The target is a universal stress protein from the Halobacteriales, an order of salt-loving archaea. Its site comprises two helical stretches, a neighboring beta strand and the loops around them.

Target sequence: MRQTSDVDIVVATDGSEAASRGVDHALAIAETWDATVHALTVVPVPDDHATALPSAGREQADRRGQTLVLSVAARALDRDLCAETAVRYGRPHRVIASYADEVGANLIVLGGRENADYQGSMASRVAMATDRNVAPM

The run began from this 85-residue minibinder: SPFEGYSPEEVRRILNKRMADKLAEMLIFFLRKPSEDILEIEKEKLPNGNVILHVKEKEGPFSIIVNAKPQKLVDRLIRRLKGGL

Predicted starting complex, target first:
Amino acid sequence: MRQTSDVDIVVATDGSEAASRGVDHALAIAETWDATVHALTVVPVPDDHATALPSAGREQADRRGQTLVLSVAARALDRDLCAETAVRYGRPHRVIASYADEVGANLIVLGGRENADYQGSMASRVAMATDRNVAPM
Amino acid sequence: SPFEGYSPEEVRRILNKRMADKLAEMLIFFLRKPSEDILEIEKEKLPNGNVILHVKEKEGPFSIIVNAKPQKLVDRLIRRLKGGL
């Protein structure tokens, strides 16, 4: 009976315990607003990422990333929510902002960095990037 | 009207910023109401209209960014507050 949602929430997680609490709150918000949950994890790499990863290291990163985002998606599905998943490579703030623009996210929930100062800086970078990267139409 | 002299695009931008701020306040209320685990919430309004909620939670901090541009959320909020006009 669930309609296509008008609300999209990006939840960025690195799998840490701190990120787990952010995910819990994001799911509660999504339940209240009947939002689609977009679970994202970013494998950090330098901007020149096209050249460097051995295939075995990339496969491991893919498996770990998929495990993380599928866990979030399963929890969303248990709550009767629509869920999408993504594993992306790059600098985290750029990837999060770009992905949020791609899915048209209304909210972005960030958790999972163990350094509170880094977490605050990441949120500011993402919040500035999601607006500045959208050109007027 | 306080919008006289503004282009339609300027009015929409102003309304989107106001609605992002209102949504952020509603989220603060929602986050505090169901749980004792929320210790502190700091709201940061950005020049581009986005709002960051910096949440100090018992098990670790997280952030919520409210995007000022998606009209869908603004429209949904308006419907939920007063759908019957």
């Amino acid at each position: 009976m669930r309609q296509t949602s008008d609300v999209d929430i990006v939840v960025a997680t690195d799998g840490s315990e701190a990120a787990s609490r952010g995910v819990d709150h994001a799911l509660a918000i999504a339940e209240t607003w009947d939002a689609t949950v977009h679970a994202l994890t970013v494998v950090p790499v330098p901007d020149d990422h096209a050249t460097a990863l051995p295939s075995a290291g990339r496969e491991q990163a893919d498996r770990r990333g998929q495990t993380l985002v599928l866990s979030v998606a399963a929890r969303a599905l248990d709550r009767d929510l629509c869920a999408e998943t993504a594993v992306r490579y790059g600098r985290p703030h750029r990837v999060i902002a770009s992905y949020a623009d791609e899915v048209g996210a209304n909210l972005i929930v960030l958790g999972g960095r163990e350094n509170a100062d880094y977490q605050g800086s990441m949120a500011s970078r993402v919040a500035m990037a999601t607006d500045r990267n959208v050109a007027p139409m | 009207s306080p919008f006289e002299g503004y282009s339609p695009e300027e009015v929409r931008r102003i309304l989107n910023k106001r609605m992002a701020d209102k949504l952020a306040e509603m989220l603060i209320f929602f986050l505090r109401k169901p749980s004792e685990d929320i210790l502190e919430i700091e709201k940061e309004k950005l020049p581009n209209g986005n709002v960051i909620l910096h949440v100090k939670e018992k098990e670790g901090p997280f952030s919520i960014i409210v995007n000022a541009k998606p009209q869908k959320l603004v429209d949904r909020l308006i419907r939920r507050l007063k759908g019957g006009l």

All the structures and outcomes below come from a structural model and have not been verified by experiment.

## Variant 1: Phe30His/Glu44Phe

Phe30, in the binder's first helix, packed against the target's Ala28 and Ile29, while Glu44, in its first strand, grazed target Ser124. The Phe30His/Glu44Phe variant was predicted to keep its affinity, so the starting design stayed. His30 leaned on target Thr32 instead, and Phe44 found no steady partner. Histidine may have preserved enough of the flat ring shape to serve.

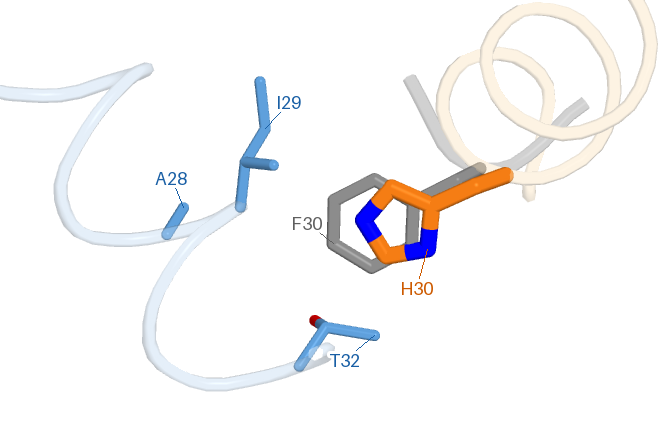
Phe30His beside target Ala28, Ile29 and Thr32, with the old side chain gray, the new one orange and target residues blue. Dashes in these pictures mark polar contacts in a single prediction; the text goes by what most predictions agree on, which may be fewer bonds.

## Variant 2: Phe30His/Arg80Asn

The same histidine edit came with one at Arg80, in the binder's second helix, which hydrogen-bonded to the backbone of target Thr32. Our model suggested that the pair had little effect on recognition, and it was not kept. His30 only brushed the target helix and Asn80 made no lasting contact, so the arginine's bond seemed dispensable.

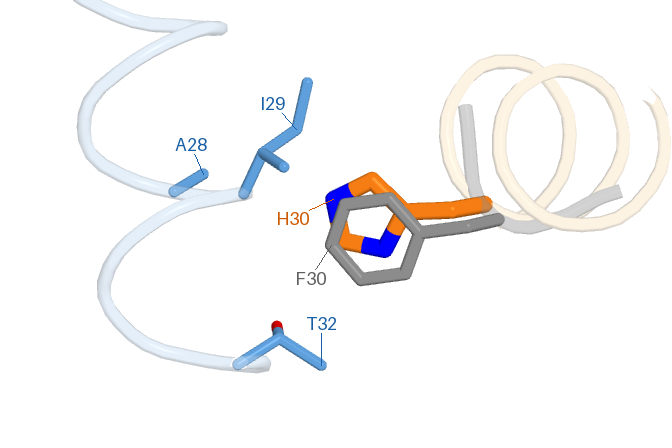
Phe30His with target Ala28, Ile29 and Thr32.

## Variant 3: Leu31Trp/Ile52Trp

The binder's Leu31 rested on target His25, and Ile52, in its second strand, lay across target Ala123, Ser124 and Ala127. Once both were tryptophan, the binder was expected to grip about as tightly as before, and the starting design remained. Trp52 covered the same patch, Trp31 moved to target Ile29, and binder Phe30 lost its packing as the pose shifted. The extra bulk apparently traded one set of contacts for another.

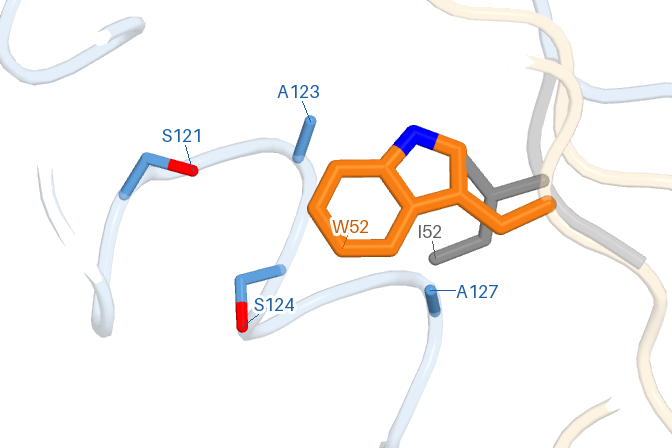
Ile52Trp with target Ser121, Ala123, Ser124 and Ala127.

## Variant 4: Arg79Leu/Arg80Met

The binder's Arg79 had no steady contact, and Arg80 bonded to the target's Thr32 backbone. The model classed this mutant as affinity-neutral, and it was set aside. Leu79 stayed clear of the target, while Met80 packed on target Trp33, a hydrophobic contact that brought no net benefit.

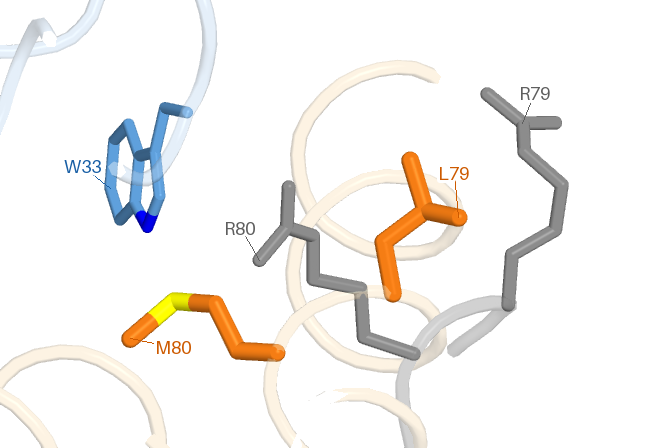
Arg79Leu/Arg80Met near target Trp33, with the old binder laid onto the new pose.

## Variant 5: Glu59Asp/Lys69Arg

Both edits fell in binder loops, where Glu59 lay against target Arg21 and Lys69 skimmed target Asp131 and Val134. With Glu59Asp/Lys69Arg, predicted affinity stayed where it was, and neither edit was retained. Asp59 still met Arg21, and Arg69 had no stable partner. Both edits conserved charge, which probably limited their effect.

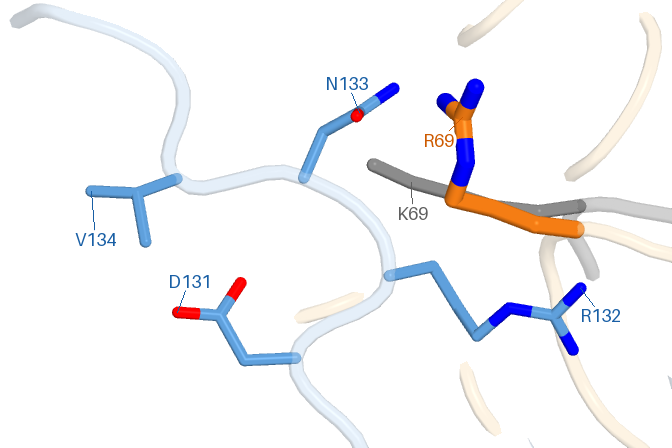
Lys69Arg with target Asp131, Arg132, Asn133 and Val134.

## Variant 6: Pro34Arg/His54Arg

Pro34, at the end of the binder's first helix, made no steady contact, and His54, in its second strand, barely reached target Gly120 and Ala123. The computed effect was favorable for binding, and this became the best design so far. Arg34 packed on target Ala28, and Arg54 hydrogen-bonded to target Ser124. The longer side chains plausibly bridged gaps, although losing the proline could also have helped the helix; neither edit can be credited alone.

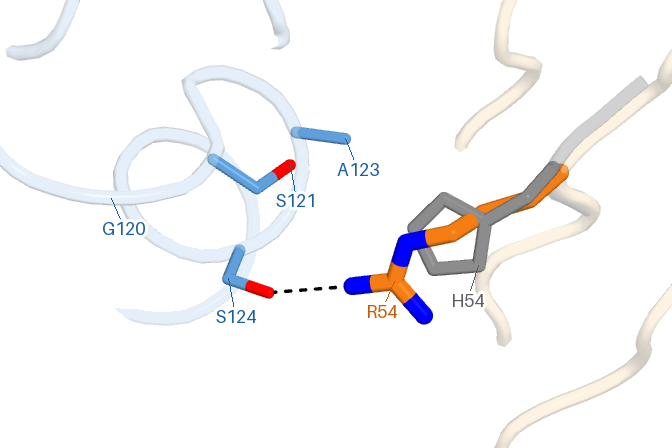
His54Arg with target Gly120, Ser121, Ala123 and Ser124.

## Variant 7: Asn50Thr/Ile64His

The binder's Asn50 hydrogen-bonded to the backbone of target Ala127. Ile64, in the third strand, which paired with the target's own strand, packed on target Leu107. This variant was predicted to lose a great deal of affinity and was dropped. Thr50 merely packed on Ala127, and the pose shifted so that His64 made a backbone bond with target Leu110, while binder Asp37 and Glu59 left target Arg21. A polar residue at a hydrophobic position may have pushed the strand out of register.

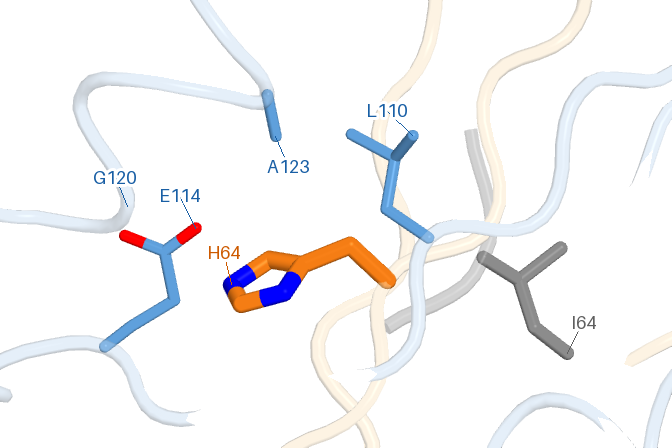
Ile64His with target Leu110, Glu114, Gly120 and Ala123, the old binder laid onto the new pose.

## Variant 8: Leu46Gln/Ile64Asp

Leu46, in the binder's first strand, packed on target Ala127, and Ile64 on target Leu107. Our model suggested that these edits severely hindered recognition, and they were discarded. Gln46 still reached Ala127, but the pose moved again, with Asp64 bonding to the target's Leu110 backbone and the same contacts to target Arg21 disappearing. Similar slips with different partner edits implicated the loss of Ile64, probably because polar groups are costly to bury against leucine.

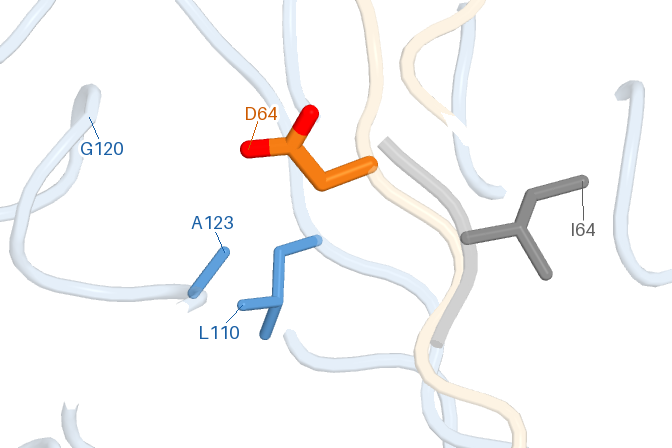
Ile64Asp with target Leu110, Gly120 and Ala123, the old binder laid onto the new pose.

## Variant 9: Leu73Met/Arg76Lys

In the binder's second helix, Leu73 touched target Asn106 and Arg76 formed a salt bridge with target Asp6. Once these edits were made, the modelled grip was about that of the best design so far, which stood. Met73 packed on Asp6 and Lys76 lost the bridge, suggesting that this ion pair contributed little.

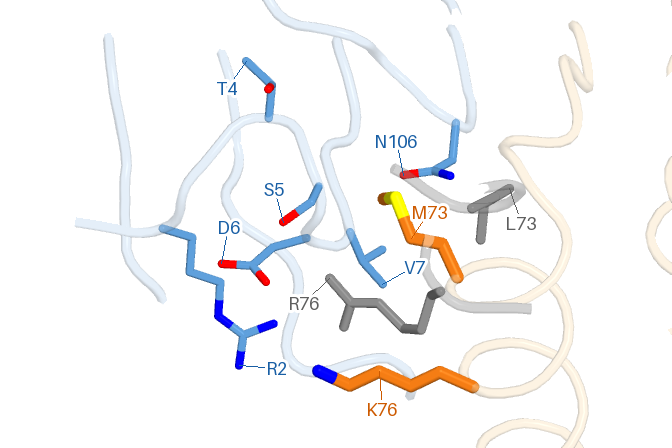
Leu73Met/Arg76Lys with target Arg2, Thr4, Ser5, Asp6, Val7 and Asn106.

## Variant 10: Arg54Tyr/Arg76Ser

The binder's Arg54 hydrogen-bonded to target Ser124, and Arg76 paired with target Asp6. The mutant came out as affinity-neutral in the model and was not adopted. Tyr54 only grazed target Ala123 and Ser124, and Ser76 had no steady contact. Giving up both interactions so cheaply argued that the Ser124 bond alone did not explain the gain in variant 6.

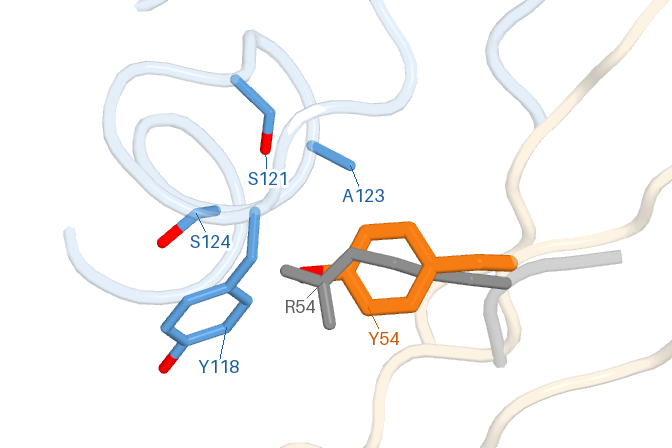
Arg54Tyr with target Tyr118, Ser121, Ala123 and Ser124.

## Variant 11: Glu9Asp/Glu44Gln

The binder's Glu9, in the first helix, had no regular contact with the target, and Glu44 just reached target Ser124. With Glu9Asp/Glu44Gln, computed affinity held level, so the best design so far was unchanged. The new residues behaved like the old ones, as one would expect of mild edits at or beyond the rim.

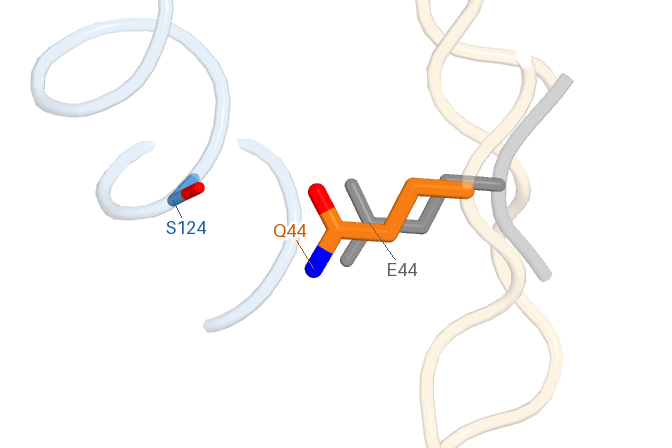
Glu44Gln beside target Ser124.

## Variant 12: Phe30Val/Glu44Leu

The binder's Phe30 now covered target Ala28, Ile29 and Thr32, while Glu44 still skimmed target Ser124. The predicted effect was unfavorable for binding, and the edits were rejected. Neither new residue held a contact, and binder Arg54 lost its bond to Ser124. Since position 44 had tolerated other edits, valine was the likelier cause, being short and beta-branched where a ring had reached the target helix.

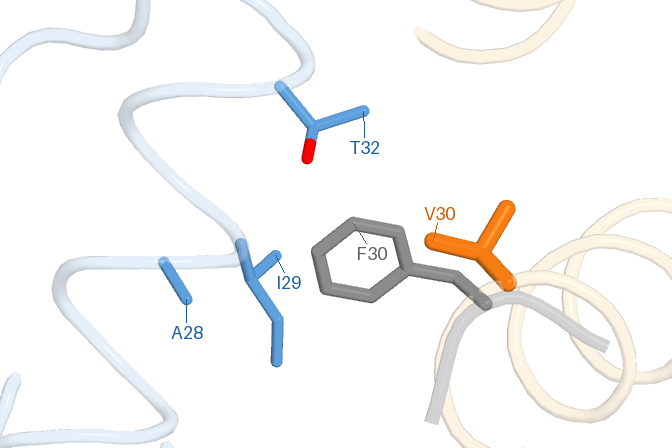
Phe30Val with target Ala28, Ile29 and Thr32.

## Variant 13: Pro61Asp/Arg76Glu

Pro61, opening the binder's third strand, lightly touched the target between Gly111 and Asn115, and Arg76 was bridged to target Asp6. The Pro61Asp/Arg76Glu variant was predicted to gain affinity and became the best design so far. Asp61 formed a backbone hydrogen bond with target Gly112, while Glu76 had no steady partner. Replacing proline frees a backbone NH, which may have extended the strand pairing, though the two edits were not tested separately.

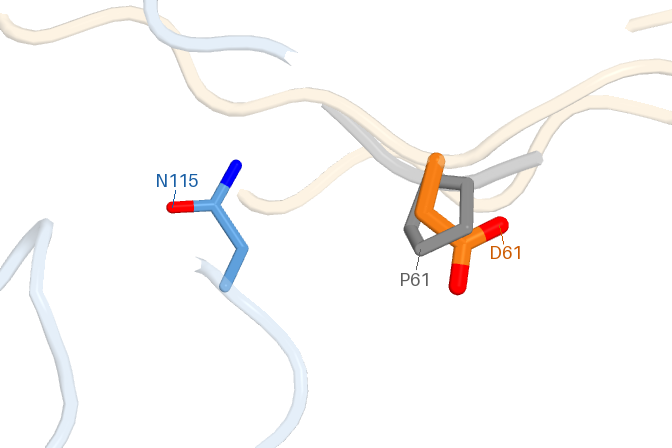
Pro61Asp near target Asn115.

## Variant 14: Glu57Lys/Ser63Asn

Glu57, in the binder's second strand, packed against target Arg21 and formed a salt bridge with it; Ser63 paired through its backbone with target Leu110. Our model suggested that these edits hindered recognition, and they were not kept. Lys57 hydrogen-bonded to target His25 instead, while Asn63 kept the pairing and added packing on target Ala123. Exchanging an attractive charge for a repulsive one beside Arg21 seemed the likelier problem.

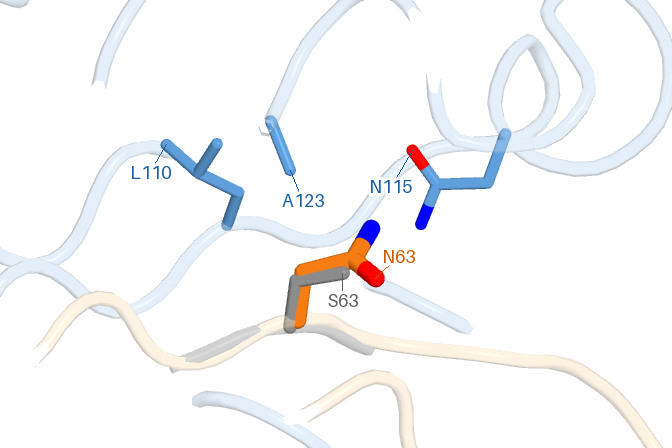
Ser63Asn with target Leu110, Asn115 and Ala123.

## Variant 15: Ser35Asn/Glu57His

Ser35, in a binder loop, brushed target Arg21 and His25, and Glu57 held its salt bridge to Arg21. Once Ser35Asn/Glu57His was made, the binder was expected to grip more loosely than the best design so far, which stayed. Asn35 barely met His25, and His57 packed on it but left Arg21, as did binder Glu59. This further setback without the salt bridge supported a need for an acid at position 57.

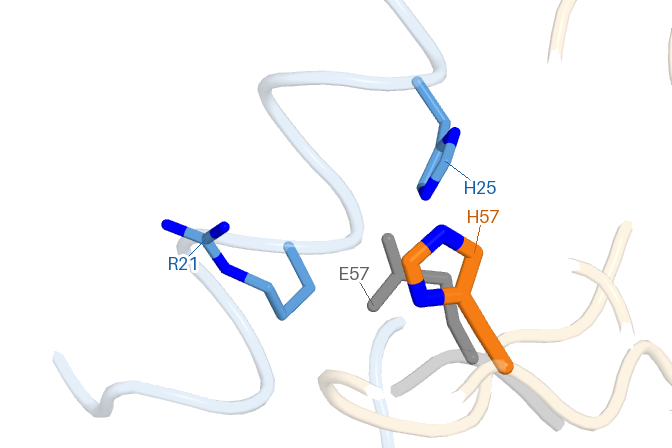
Glu57His with target Arg21 and His25.

## Variant 16: Phe62Gly/Leu81Val

Phe62, in the binder's third strand, lay on target Gly22 and His25, and Leu81, in its second helix, on target Trp33. The model classed the mutant as affinity-reducing, and it was dropped. Gly62 made only glancing contacts, Val81 had no steady one, and binder Ile64 moved from target Leu107 to Val109. Both edits removed hydrophobic bulk, and glycine may also have loosened the strand, so either could have been responsible.

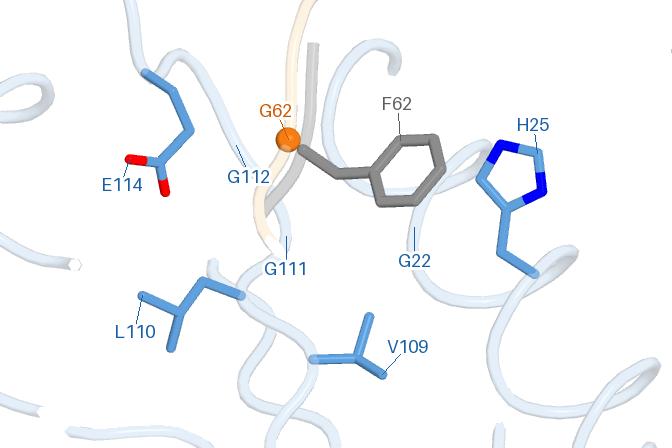
Phe62Gly with target Gly22, His25, Val109 to Gly112, and Glu114.

## Variant 17: Ser63Ala/Leu73Glu

The binder's Ser63 paired with the backbone of target Leu110, and Leu73 by now scarcely touched target Asn106. With Ser63Ala/Leu73Glu, predicted affinity rose, making this the best design so far. Ala63 kept the pairing, Glu73 had no steady contact, and binder Asn67 lost its bonds to target Ala105 and Asn106. The contacts did not explain the gain, and neither edit was isolated.

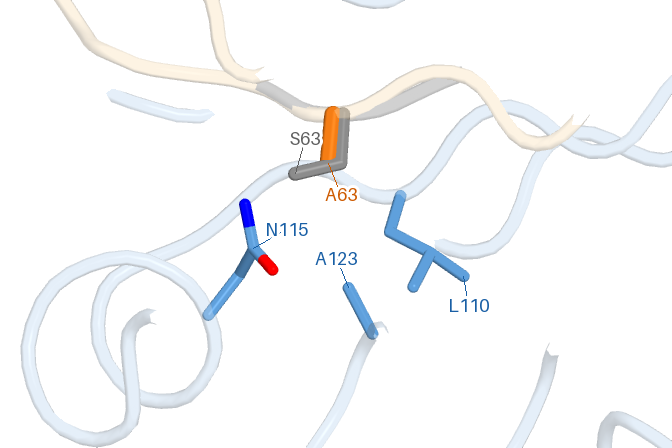
Ser63Ala with target Leu110, Asn115 and Ala123.

## Variant 18: Leu27Met/Phe30Leu

In the binder's first helix, Leu27 packed on target Ile29 and Trp33, and Phe30 on target Ala28, Ile29 and Thr32. The computed effect was strongly unfavorable for binding, and the pair was rejected. Met27 kept those contacts and added target Leu107, but Leu30 held only Thr32, and binder Arg80 came off Trp33. Taken with the histidine and valine results, this suggested that a flat ring mattered more at position 30 than hydrophobicity, although Met27 may have shared the blame.

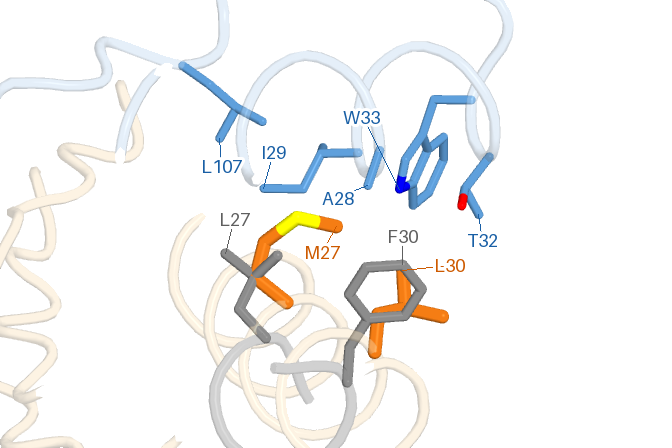
Leu27Met/Phe30Leu with target Ala28, Ile29, Thr32, Trp33 and Leu107.

## What the target wants from a binder

The best design overall was variant 17, carrying Pro34Arg/His54Arg/Pro61Asp/Ser63Ala/Leu73Glu/Arg76Glu. It was predicted to bind far better than the starting design, with a confidently modelled interface.

Final sequence: SPFEGYSPEEVRRILNKRMADKLAEMLIFFLRKRSEDILEIEKEKLPNGNVILRVKEKEGDFAIIVNAKPQKEVDELIRRLKGGL

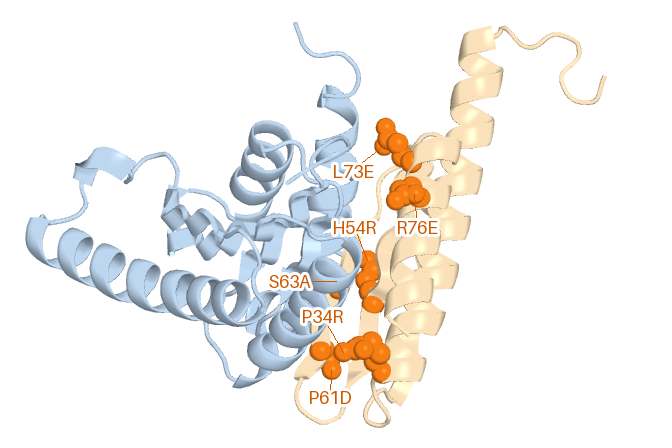
The final complex, with the target pale blue, the binder pale orange and the side chains that differ from the start as orange spheres.

The predictions favored a binder that pairs a strand with the target's own, through backbone bonds from binder positions 63 and 65 to target Leu110 and Ile108. Along that strand they favored a non-proline residue at 61, phenylalanine at 62 over target Gly22 and His25, a small residue at 63, and a hydrophobic one at 64 against target Leu107.

On one side, binder Leu23, Leu27, Phe30, Leu77 and Leu81 covered the target helix around Ile29 and Trp33, with a ring preferred at 30. On the other, binder Leu46, Ile52 and Ile65 packed around target Ala127. The best-supported charge interaction was between binder Glu57 and target Arg21. The arginines at binder positions 34 and 54 arrived together, though 54 also accepted tyrosine, and positions 73, 76 and 80 tolerated varied chemistry.

Because every edit came paired with another, these assignments are inferences. Within that limit, the predictions argued against polar residues at binder position 64, aliphatic ones at 30, losing the acid at 57, and shrinking the hydrophobic side chains at 62 and 81 together.